# Designing an antibody Fv against a Rieske domain-containing protein

The target is a Rieske domain-containing protein. Domains of this family typically hold an iron-sulfur cluster through cysteine and histidine side chains.

Target sequence: MNTEIEPIHIGQEDDIEVGSVENFEHEEIDYAIFRLESGFFATQGHCVCADQTFLSESNVEGEELECASCGNTFSIVSGDPTSDLELPPLRIYEIYEEEGEIYLNL

The binder is an antibody Fv, a heavy variable domain (VH) paired with a light one (VL). Residues are numbered sequentially along each chain, not by an antibody scheme.

Starting design: VH: EVQLQQSGAELVRPGALVKLSCKASGFTIKHLNMHWVKQRPEQGLEWIGWIFALTGRTIYDPRFRGKASITADTSSNTAYLQLSSLTSEDAAVYYCATIVRKEYEALDYWGQGTTLTVSA VL: DIQMTQSPSSLFASLGGKVTITCKASQDVNRWLAWFQHKPGKGPRLLIHYASKLAPGIPSRFSGSGSGRDYSFSISNLEPEDIATYYCLQDYTRETFGGGTKLEIK

Here is the predicted structure of the unmutated complex.
Amino acid sequence: MNTEIEPIHIGQEDDIEVGSVENFEHEEIDYAIFRLESGFFATQGHCVCADQTFLSESNVEGEELECASCGNTFSIVSGDPTSDLELPPLRIYEIYEEEGEIYLNL
Amino acid sequence: EVQLQQSGAELVRPGALVKLSCKASGFTIKHLNMHWVKQRPEQGLEWIGWIFALTGRTIYDPRFRGKASITADTSSNTAYLQLSSLTSEDAAVYYCATIVRKEYEALDYWGQGTTLTVSA
Amino acid sequence: DIQMTQSPSSLFASLGGKVTITCKASQDVNRWLAWFQHKPGKGPRLLIHYASKLAPGIPSRFSGSGSGRDYSFSISNLEPEDIATYYCLQDYTRETFGGGTKLEIK
Repeated sequence: MNTEIEPIHIGQEDDIEVGSVENFEHEEIDYAIFRLESGFFATQGHCVCADQTFLSESNVEGEELECASCGNTFSIVSGDPTSDLELPPLRIYEIYEEEGEIYLNL
Repeated sequence: EVQLQQSGAELVRPGALVKLSCKASGFTIKHLNMHWVKQRPEQGLEWIGWIFALTGRTIYDPRFRGKASITADTSSNTAYLQLSSLTSEDAAVYYCATIVRKEYEALDYWGQGTTLTVSA
Repeated sequence: DIQMTQSPSSLFASLGGKVTITCKASQDVNRWLAWFQHKPGKGPRLLIHYASKLAPGIPSRFSGSGSGRDYSFSISNLEPEDIATYYCLQDYTRETFGGGTKLEIK
């Protein structure tokens, strides 16, 4: 018997403007959904800093996010820290697009 | 039957290249992240990275960039781990893993492991 | 990366007894903590996710608890099949494992 894998639907691609980020909650877990010129990206919803600030509140520039609380920066694409290299990398999730809809892949 | 079946043990020389495989049965890897994990004796488990099989996008732990290359072939339902410039540090058991049941949000399916030995 | 300090590295116990294993994270992981059982020749088996939730098919004699940086895992009514190495894994950020605990039953 095959195990069915149900897609996690985020919304439509037009719901997020290029250069912006939105919070997405699924089963009480927060994710940060970024739309960049190059496509859609997802990270863990909270920063690794002590405040664990929502990353959906980040300043987005190019492929970098800047945490609204601690000011540290990370690559949206890889999750790697870019300002303080000792910080833990962010957990990255895949987003894919089908027929104008976007889905979260865990 | 749902399983991840990994390729057999490998004995290789230092400096060589090896490619390990992980074939899924009972589910399709197309919309999954396929993870690889390294285990050395007395060293525990180390996460290497994942590939999203549909797009081929990869994420690696910095310690494995330049060492590991993860690929996938959706038509054969198989993920691969390639290791280059092998040294004794690469001798380990390698596991593939994934999250099949999304409500757990944890690696719930693992392969049986592939032992890699690097001989002098 | 978030360091996971798992204790003890090995332990002995009696059939029918109880053991407790701990993991301490270098920073708050918000209950994103899983426990795995590992036996030679097999892949790890998920026992507990989100600090305390049992995976399907796992007996209730396995349990987990904790929050913040401090997590515990217990096995009660020990059986011979419980001889294994146990690992914690945080996946709040990019995944990191604890060092493992080898359980022997005499």

Every structure and binding outcome here is computed rather than measured, and may be mistaken.

How does the starting design sit? VH CDR-H2 lies along a target strand: Trp50 and Ile59 pack on Ile92, Phe52 on Glu94, Tyr96 and Asn105, and Arg57 forms a salt bridge with Glu94. CDR-H3 reaches the target's Ile5, Ile8, Ile29 and Leu106. On the VL side, Trp32 covers Ile29, while Asp91 and Glu95 both pair with the target's Arg91.

## 1. What does VH F52I do in CDR-H2?

Predicted binding is weaker, so the starting design remains the best design so far. Phe52 packs on the target's Glu94, Tyr96 and Asn105. With Ile52 the model settles on no reliable placement, so its new contacts can't be read. Isoleucine is smaller and lacks an aromatic ring, which may leave this patch poorly covered.

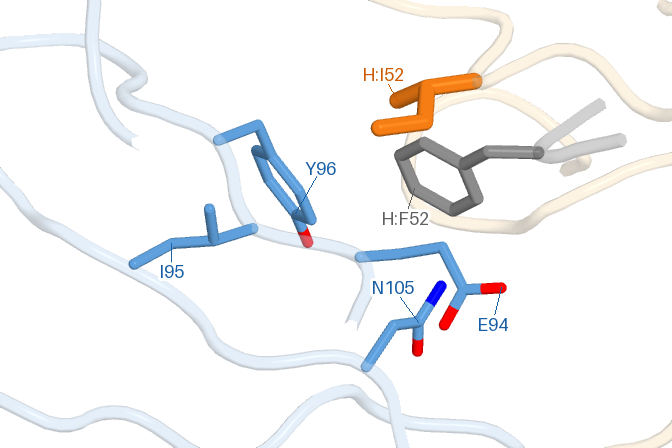
VH F52I beside the target's Glu94, Ile95, Tyr96 and Asn105, with the old side chain gray, the new one orange and the target blue. Throughout, dashed lines are the polar contacts of just the one model drawn; the description keeps to bonds found in a majority of the models.

## 2. What do VH A53P and L54P do alongside VL T93G?

Predicted binding is much weaker, and none of the three mutations is kept. Leu54, in CDR-H2, packs on the target's Tyr96, and VL Thr93, in CDR-L3, packs on Val48 and Pro88; Ala53 has no steady contact. The variant's pose is too uncertain to show what replaces them. Two prolines in a row probably stiffen CDR-H2, but the trial can't separate that from the loss of the threonine side chain.

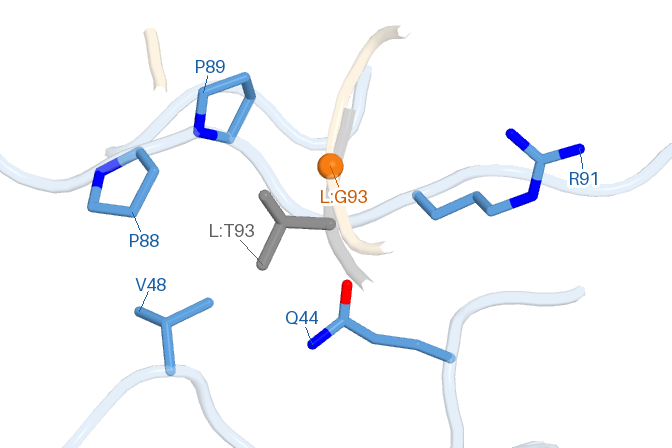
VL T93G near the target's Gln44, Val48, Pro88, Pro89 and Arg91.

## 3. How do VH T55I, R57V and K102H behave together?

Predicted binding is about the same, and the best design so far stays in place. Thr55 and its replacement Ile55 both only graze the target's Glu94. Val57 gives up Arg57's salt bridge with Glu94, its packing on Phe41 and its hydrogen bond to the backbone of Val77. In CDR-H3, residue 102 moves from Ile5 and Ile8 to Leu106.

The whole pose shifts. VH Lys30 gains a salt bridge with the target's Glu98, while Trp50 loses Ile92 and Arg65 loses Asp80. These gains and losses may roughly cancel.

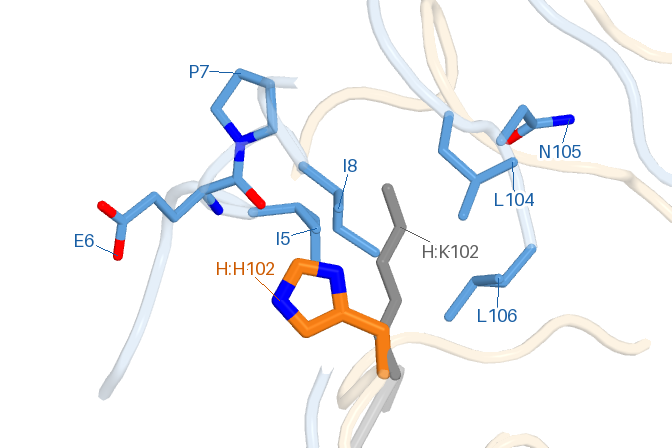
VH K102H near the target's Ile5, Glu6, Pro7, Ile8, Leu104, Asn105 and Leu106.

## 4. What follows from VH L54A, R57G and E103D?

Predicted binding is weaker, and the mutations are dropped. Before the change, Leu54 packs on the target's Tyr96, Arg57 pairs with Glu94, and Glu103, in CDR-H3, lightly meets Glu27. Afterwards none of the three positions can be placed dependably. Alanine and glycine offer far less side chain in CDR-H2, a plausible cause, though the three effects remain tangled.

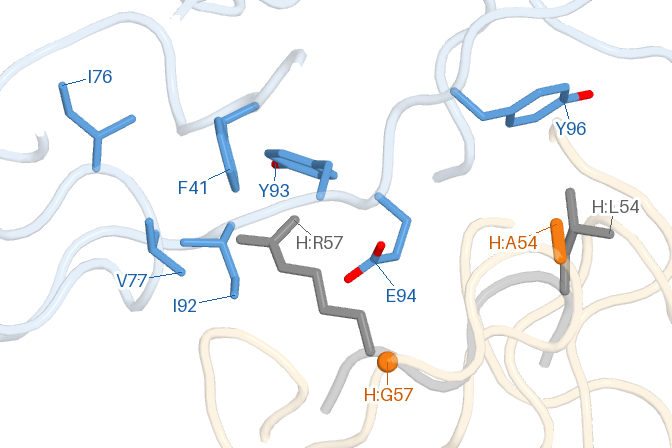
VH R57G and L54A near the target's Phe41, Ile76, Val77, Ile92, Tyr93, Glu94 and Tyr96.

## 5. What does VL W32E do in CDR-L1?

Predicted binding is much stronger, and this variant becomes the best design so far. The mutation acts alone, so the credit is its own. Yet Glu32 packs on the target's Ile29 just as Trp32 does. Elsewhere, VH Ile99 now packs on Leu106, VH Glu103 on Glu27 and VL Asp28 on Gln52, while VH Leu54 loses Tyr96. These modest shifts don't fully explain so large a gain.

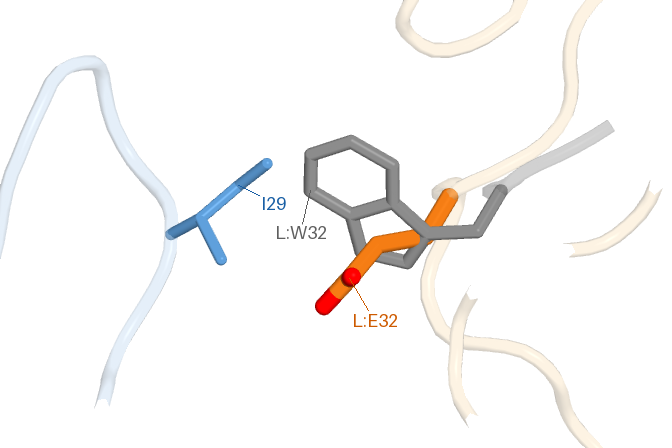
VL W32E beside the target's Ile29.

## 6. What do VH F52Q, VL E32N and VL E95K do?

Predicted binding is much weaker, so Phe52, Glu32 and Glu95 all stay. Phe52 packs on the target's Glu94, Tyr96 and Asn105, Glu32 on Ile29, and Glu95, in CDR-L3, holds a salt bridge with Arg91. The variant has no trustworthy pose. Lysine at 95 would set positive charge against positive Arg91, a likely penalty, but the other two mutations may matter as much.

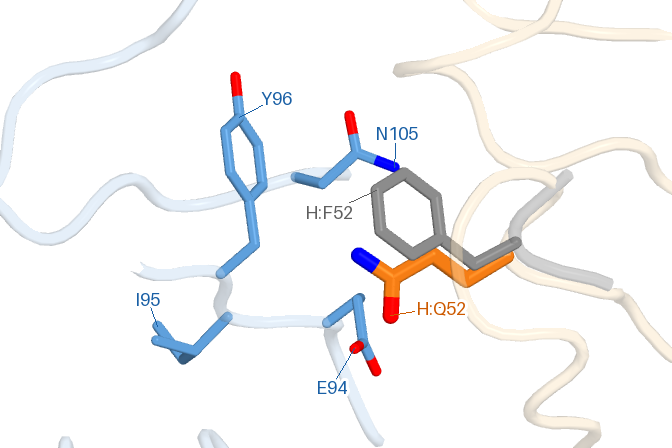
VH F52Q, with the variant laid onto the earlier design's pose, near the target's Glu94, Ile95, Tyr96 and Asn105.

## 7. What do VH N33V, W50Y and T55Y do?

Predicted binding is weaker, and the best design so far is unchanged. Val33, in CDR-H1, loses Asn33's hydrogen bond to the target's Asn105 and its packing on Leu106. Tyr50 leaves Ile92 and Tyr93 to pack on and hydrogen-bond with Glu94. Tyr55 does gain contacts, with Tyr96 and the backbone of Glu97.

The pose shifts too, costing VH Phe52 its hold on Asn105 and Ile99 its hold on Leu106. The new polar contacts seemingly don't repay the lost packing.

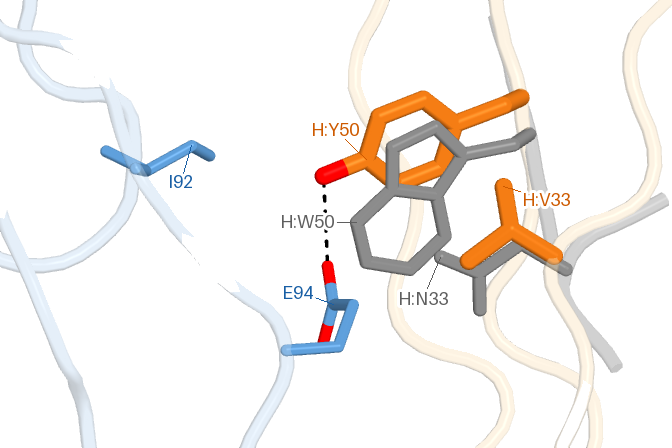
VH W50Y and N33V, with the old binder laid onto the new pose, near the target's Ile92 and Glu94.

## 8. How does the design respond to VH E105S, VL D28Y and VL D91Q?

Predicted binding is weaker, and all three mutations are set aside. In CDR-H3, Glu105 hydrogen-bonds with the target's His26 and Tyr31 and packs on His26, Ile29 and Leu106; Ser105 merely skims the last two. Serine is probably too short to replace it. Tyr28 still hydrogen-bonds with and packs on Gln52. Gln91 keeps its backbone hydrogen bond to Arg91 but loses the packing and the salt bridge. No single mutation can be blamed.

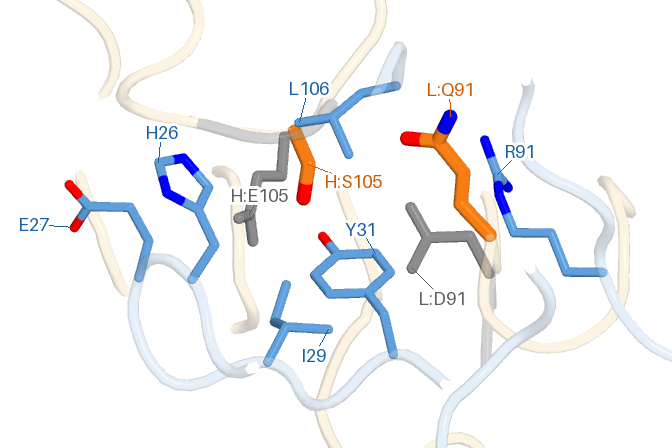
VH E105S and VL D91Q near the target's His26, Glu27, Ile29, Tyr31, Arg91 and Leu106.

## 9. What do VH L54K, VH K102P and VL T93S do?

Predicted binding is stronger, and the triple variant becomes the best design so far. Lys54 lightly touches the target's Tyr96 and Glu97, where Leu54 had no steady contact. Pro102 keeps the packing on Ile8 but loses Lys102's hydrogen bonds with His26 and Asn105. Ser93 exchanges packing on Pro88 for a hydrogen bond to the backbone of Pro89, and VL Tyr92 now packs on Val48. Lysine's positive charge may suit the acidic neighborhood of Glu97, but the gain belongs to the set.

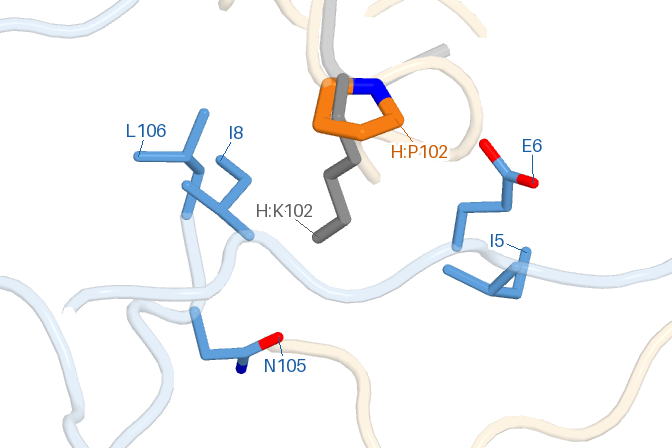
VH K102P near the target's Ile5, Glu6, Ile8, Asn105 and Leu106.

## 10. What do VH F27A, VH W50F and VL D91Q do?

Predicted binding is weaker, and the best design so far holds. Trp50 hydrogen-bonds to the backbone of the target's Ile92 and packs on Ile92, Tyr93 and Glu94; Phe50 only brushes Ile92. Phenylalanine is smaller and cannot form that side-chain hydrogen bond, a probable part of the loss. Ala27, in CDR-H1, gains packing on Ile5. Gln91 retains its backbone hydrogen bond and packing on Arg91, without the salt bridge. VH His31 and Phe52 also lose Tyr96.

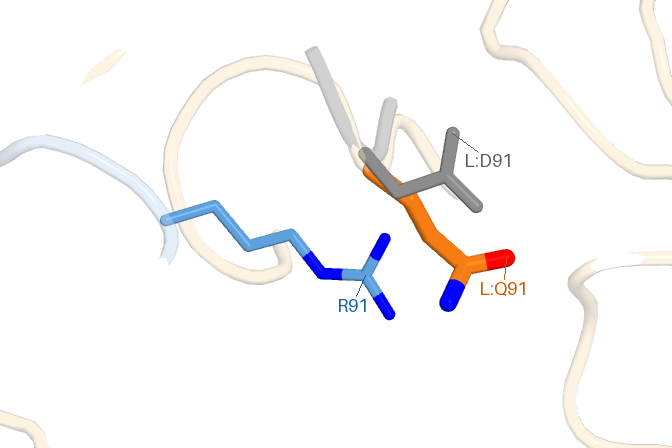
VL D91Q beside the target's Arg91.

## 11. What happens with VH H31K, VL E32W and VL S93G?

Predicted binding is much weaker, and the mutations are not carried forward. Lys31 swaps His31's packing on the target's Tyr96 for a salt bridge with Glu98. Trp32 still packs on Ile29. Gly93 has no side chain with which to keep Ser93's hydrogen bond to the backbone of Pro89. VL Lys53 also loses its salt bridge with Glu28, and Tyr92 its contacts with Gln44 and Val48. The weakened VL contacts may contribute, but the trial doesn't isolate a cause.

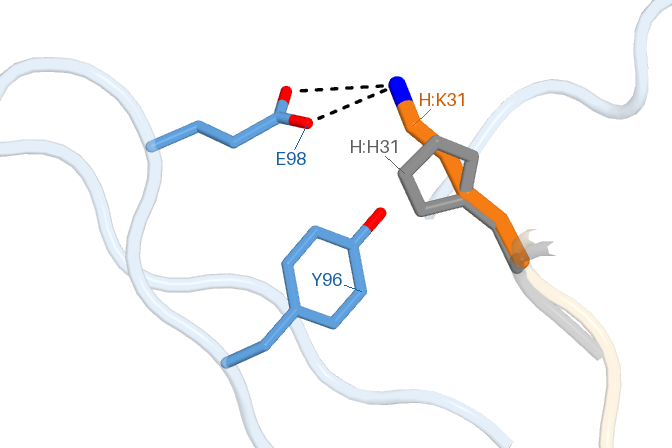
VH H31K near the target's Tyr96 and Glu98.

## 12. What do VH R101D, VH E103L and VL D91T do?

Predicted binding is stronger, and this variant is the new best design so far. Position 101, in CDR-H3, has no steady target contact before or after. Leu103 packs on the target's Glu27 as Glu103 did, but without setting one negative charge against another, which may help. Thr91 replaces Asp91's salt bridge with a side-chain hydrogen bond to Arg91, keeping the backbone hydrogen bond and the packing. The three share the credit.

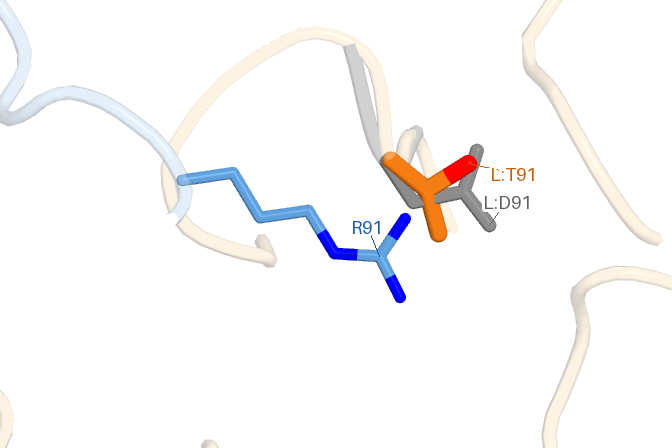
VL D91T beside the target's Arg91.

## 13. What do VH R57Y, I59E and I99L do?

Predicted binding is much weaker, so the original three residues stay. Arg57 forms a salt bridge with the target's Glu94, Ile59 packs on Ile92, and Ile99 packs on Leu106. The model offers no dependable view of their replacements. Glu59 would put a charge where a greasy side chain meets isoleucine, a likely fault, though not one this trial isolates.

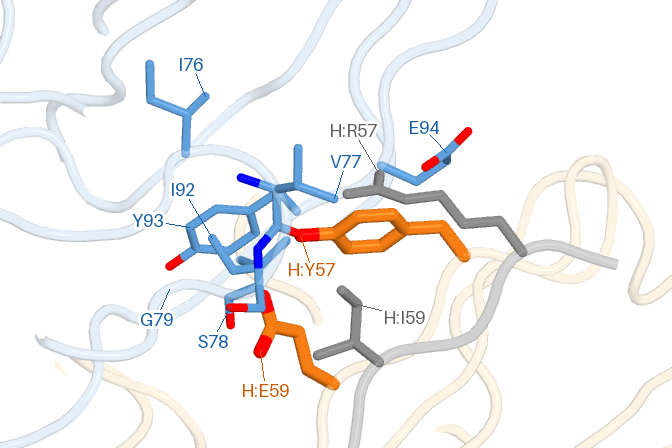
VH R57Y and I59E, with the variant laid onto the earlier design's pose, near the target's Ile76, Val77, Ser78, Gly79, Ile92, Tyr93 and Glu94.

## 14. What does VH F52L do?

Predicted binding is much weaker, and Phe52 is retained. Leu52 still packs on the target's Glu94 but loses Tyr96 and Asn105. A new hydrogen bond from VL Ser93 to the backbone of Pro89 doesn't make up for it. As with isoleucine, the missing aromatic ring is a reasonable suspect.

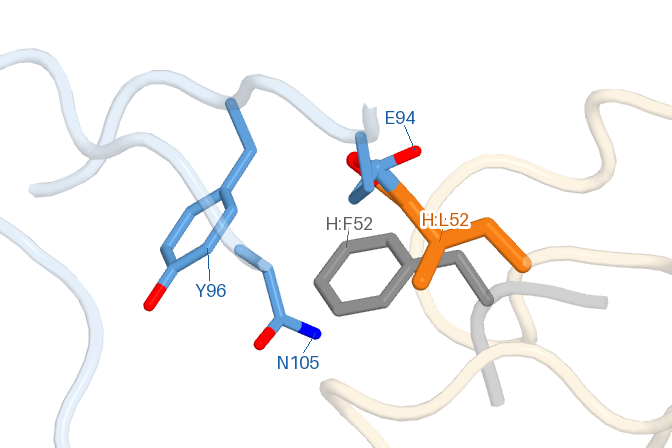
VH F52L near the target's Glu94, Tyr96 and Asn105.

## 15. What does VH F52W do?

Predicted binding is much weaker, and again Phe52 remains. Tryptophan is aromatic, so an aromatic ring alone isn't enough here. Its greater bulk may not fit against Glu94, Tyr96 and Asn105, but the variant has no clear pose to confirm this.

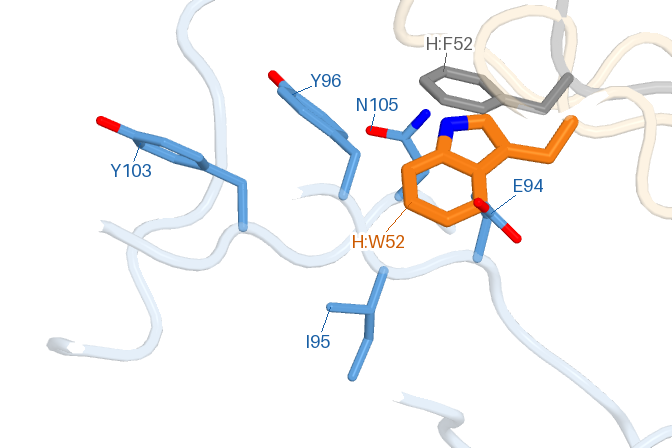
VH F52W, with the variant laid onto the earlier design's pose, near the target's Glu94, Ile95, Tyr96, Tyr103 and Asn105.

## 16. What does VL E32R do?

Predicted binding is much weaker, and Glu32 stays. Arg32 still packs on the target's Ile29. VH Glu105 even gains a salt bridge with Arg91, while VH Pro102 loses Ile8 and VL Tyr50 loses Glu28. The single mutation shows that position 32 is sensitive, but the contacts don't account for the size of the drop.

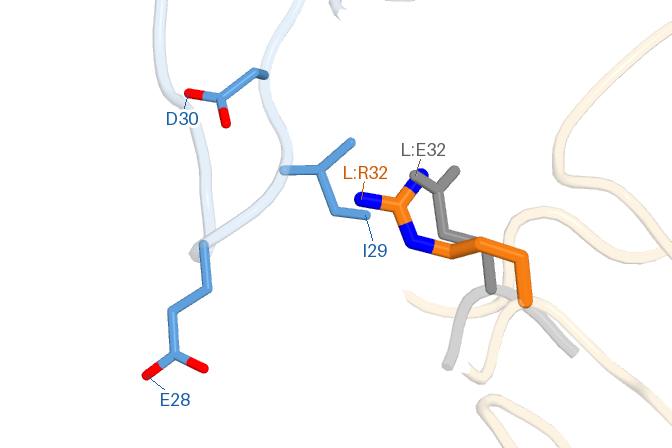
VL E32R near the target's Glu28, Ile29 and Asp30.

## The overall best and what this target wants

The overall best is the variant from trial 12, with much stronger predicted binding than the starting design. It carries VH L54K, R101D, K102P and E103L, and VL W32E, D91T and T93S.

Final design: VH: EVQLQQSGAELVRPGALVKLSCKASGFTIKHLNMHWVKQRPEQGLEWIGWIFAKTGRTIYDPRFRGKASITADTSSNTAYLQLSSLTSEDAAVYYCATIVDPLYEALDYWGQGTTLTVSA VL: DIQMTQSPSSLFASLGGKVTITCKASQDVNRELAWFQHKPGKGPRLLIHYASKLAPGIPSRFSGSGSGRDYSFSISNLEPEDIATYYCLQTYSRETFGGGTKLEIK

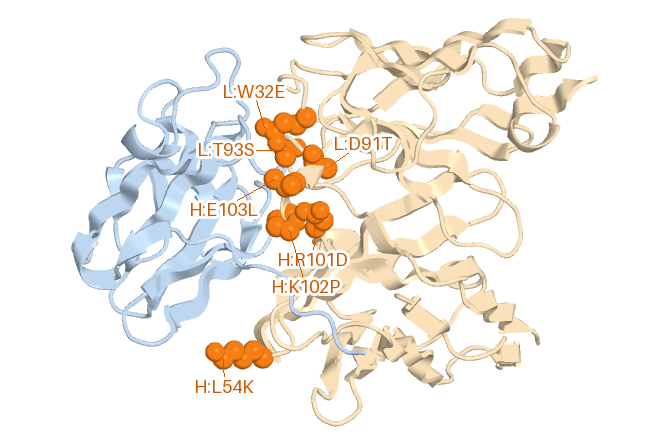
The whole final complex, with the target pale blue, the binder pale orange and the side chains that differ from the start shown as orange spheres.

What do the predictions favor? The clearest lessons come from single mutations. VH 52 wants phenylalanine against Glu94, Tyr96 and Asn105: isoleucine, leucine and tryptophan each weaken predicted binding. VL 32 favors glutamate over tryptophan or arginine, although all three pack on Ile29, so the reason stays open.

Other lessons are more tentative, because mutations came together. Around Ile92, the best design keeps tryptophan at VH 50 and isoleucine at VH 59; tyrosine or phenylalanine at 50, and glutamate at 59, appear only in weaker variants. Arginine at VH 57 suits acidic Glu94, yet a set containing valine held level, so it may not be essential.

In CDR-H3, proline at 102 and leucine at 103 belong to improved sets, facing Ile5 and Ile8, and Glu27, respectively. Glutamate at 105 reaches Ile29 and Leu106, and serine there came with a loss.

Against the target's Arg91, the predictions favor keeping glutamate at VL 95 and threonine at VL 91. Aspartate at 91 also served earlier designs, whereas glutamine appeared in two weaker sets. At VL 93, serine looks suitable, while glycine twice accompanied large losses.

What should a designer avoid? Mainly, trading the phenylalanine at VH 52, putting positive charge at VL 32 and, more tentatively, placing lysine opposite Arg91 or trimming the side chains of CDR-H2. A preserved contact is no guarantee either: Arg32 keeps its hold on Ile29 and still fares much worse in the predictions.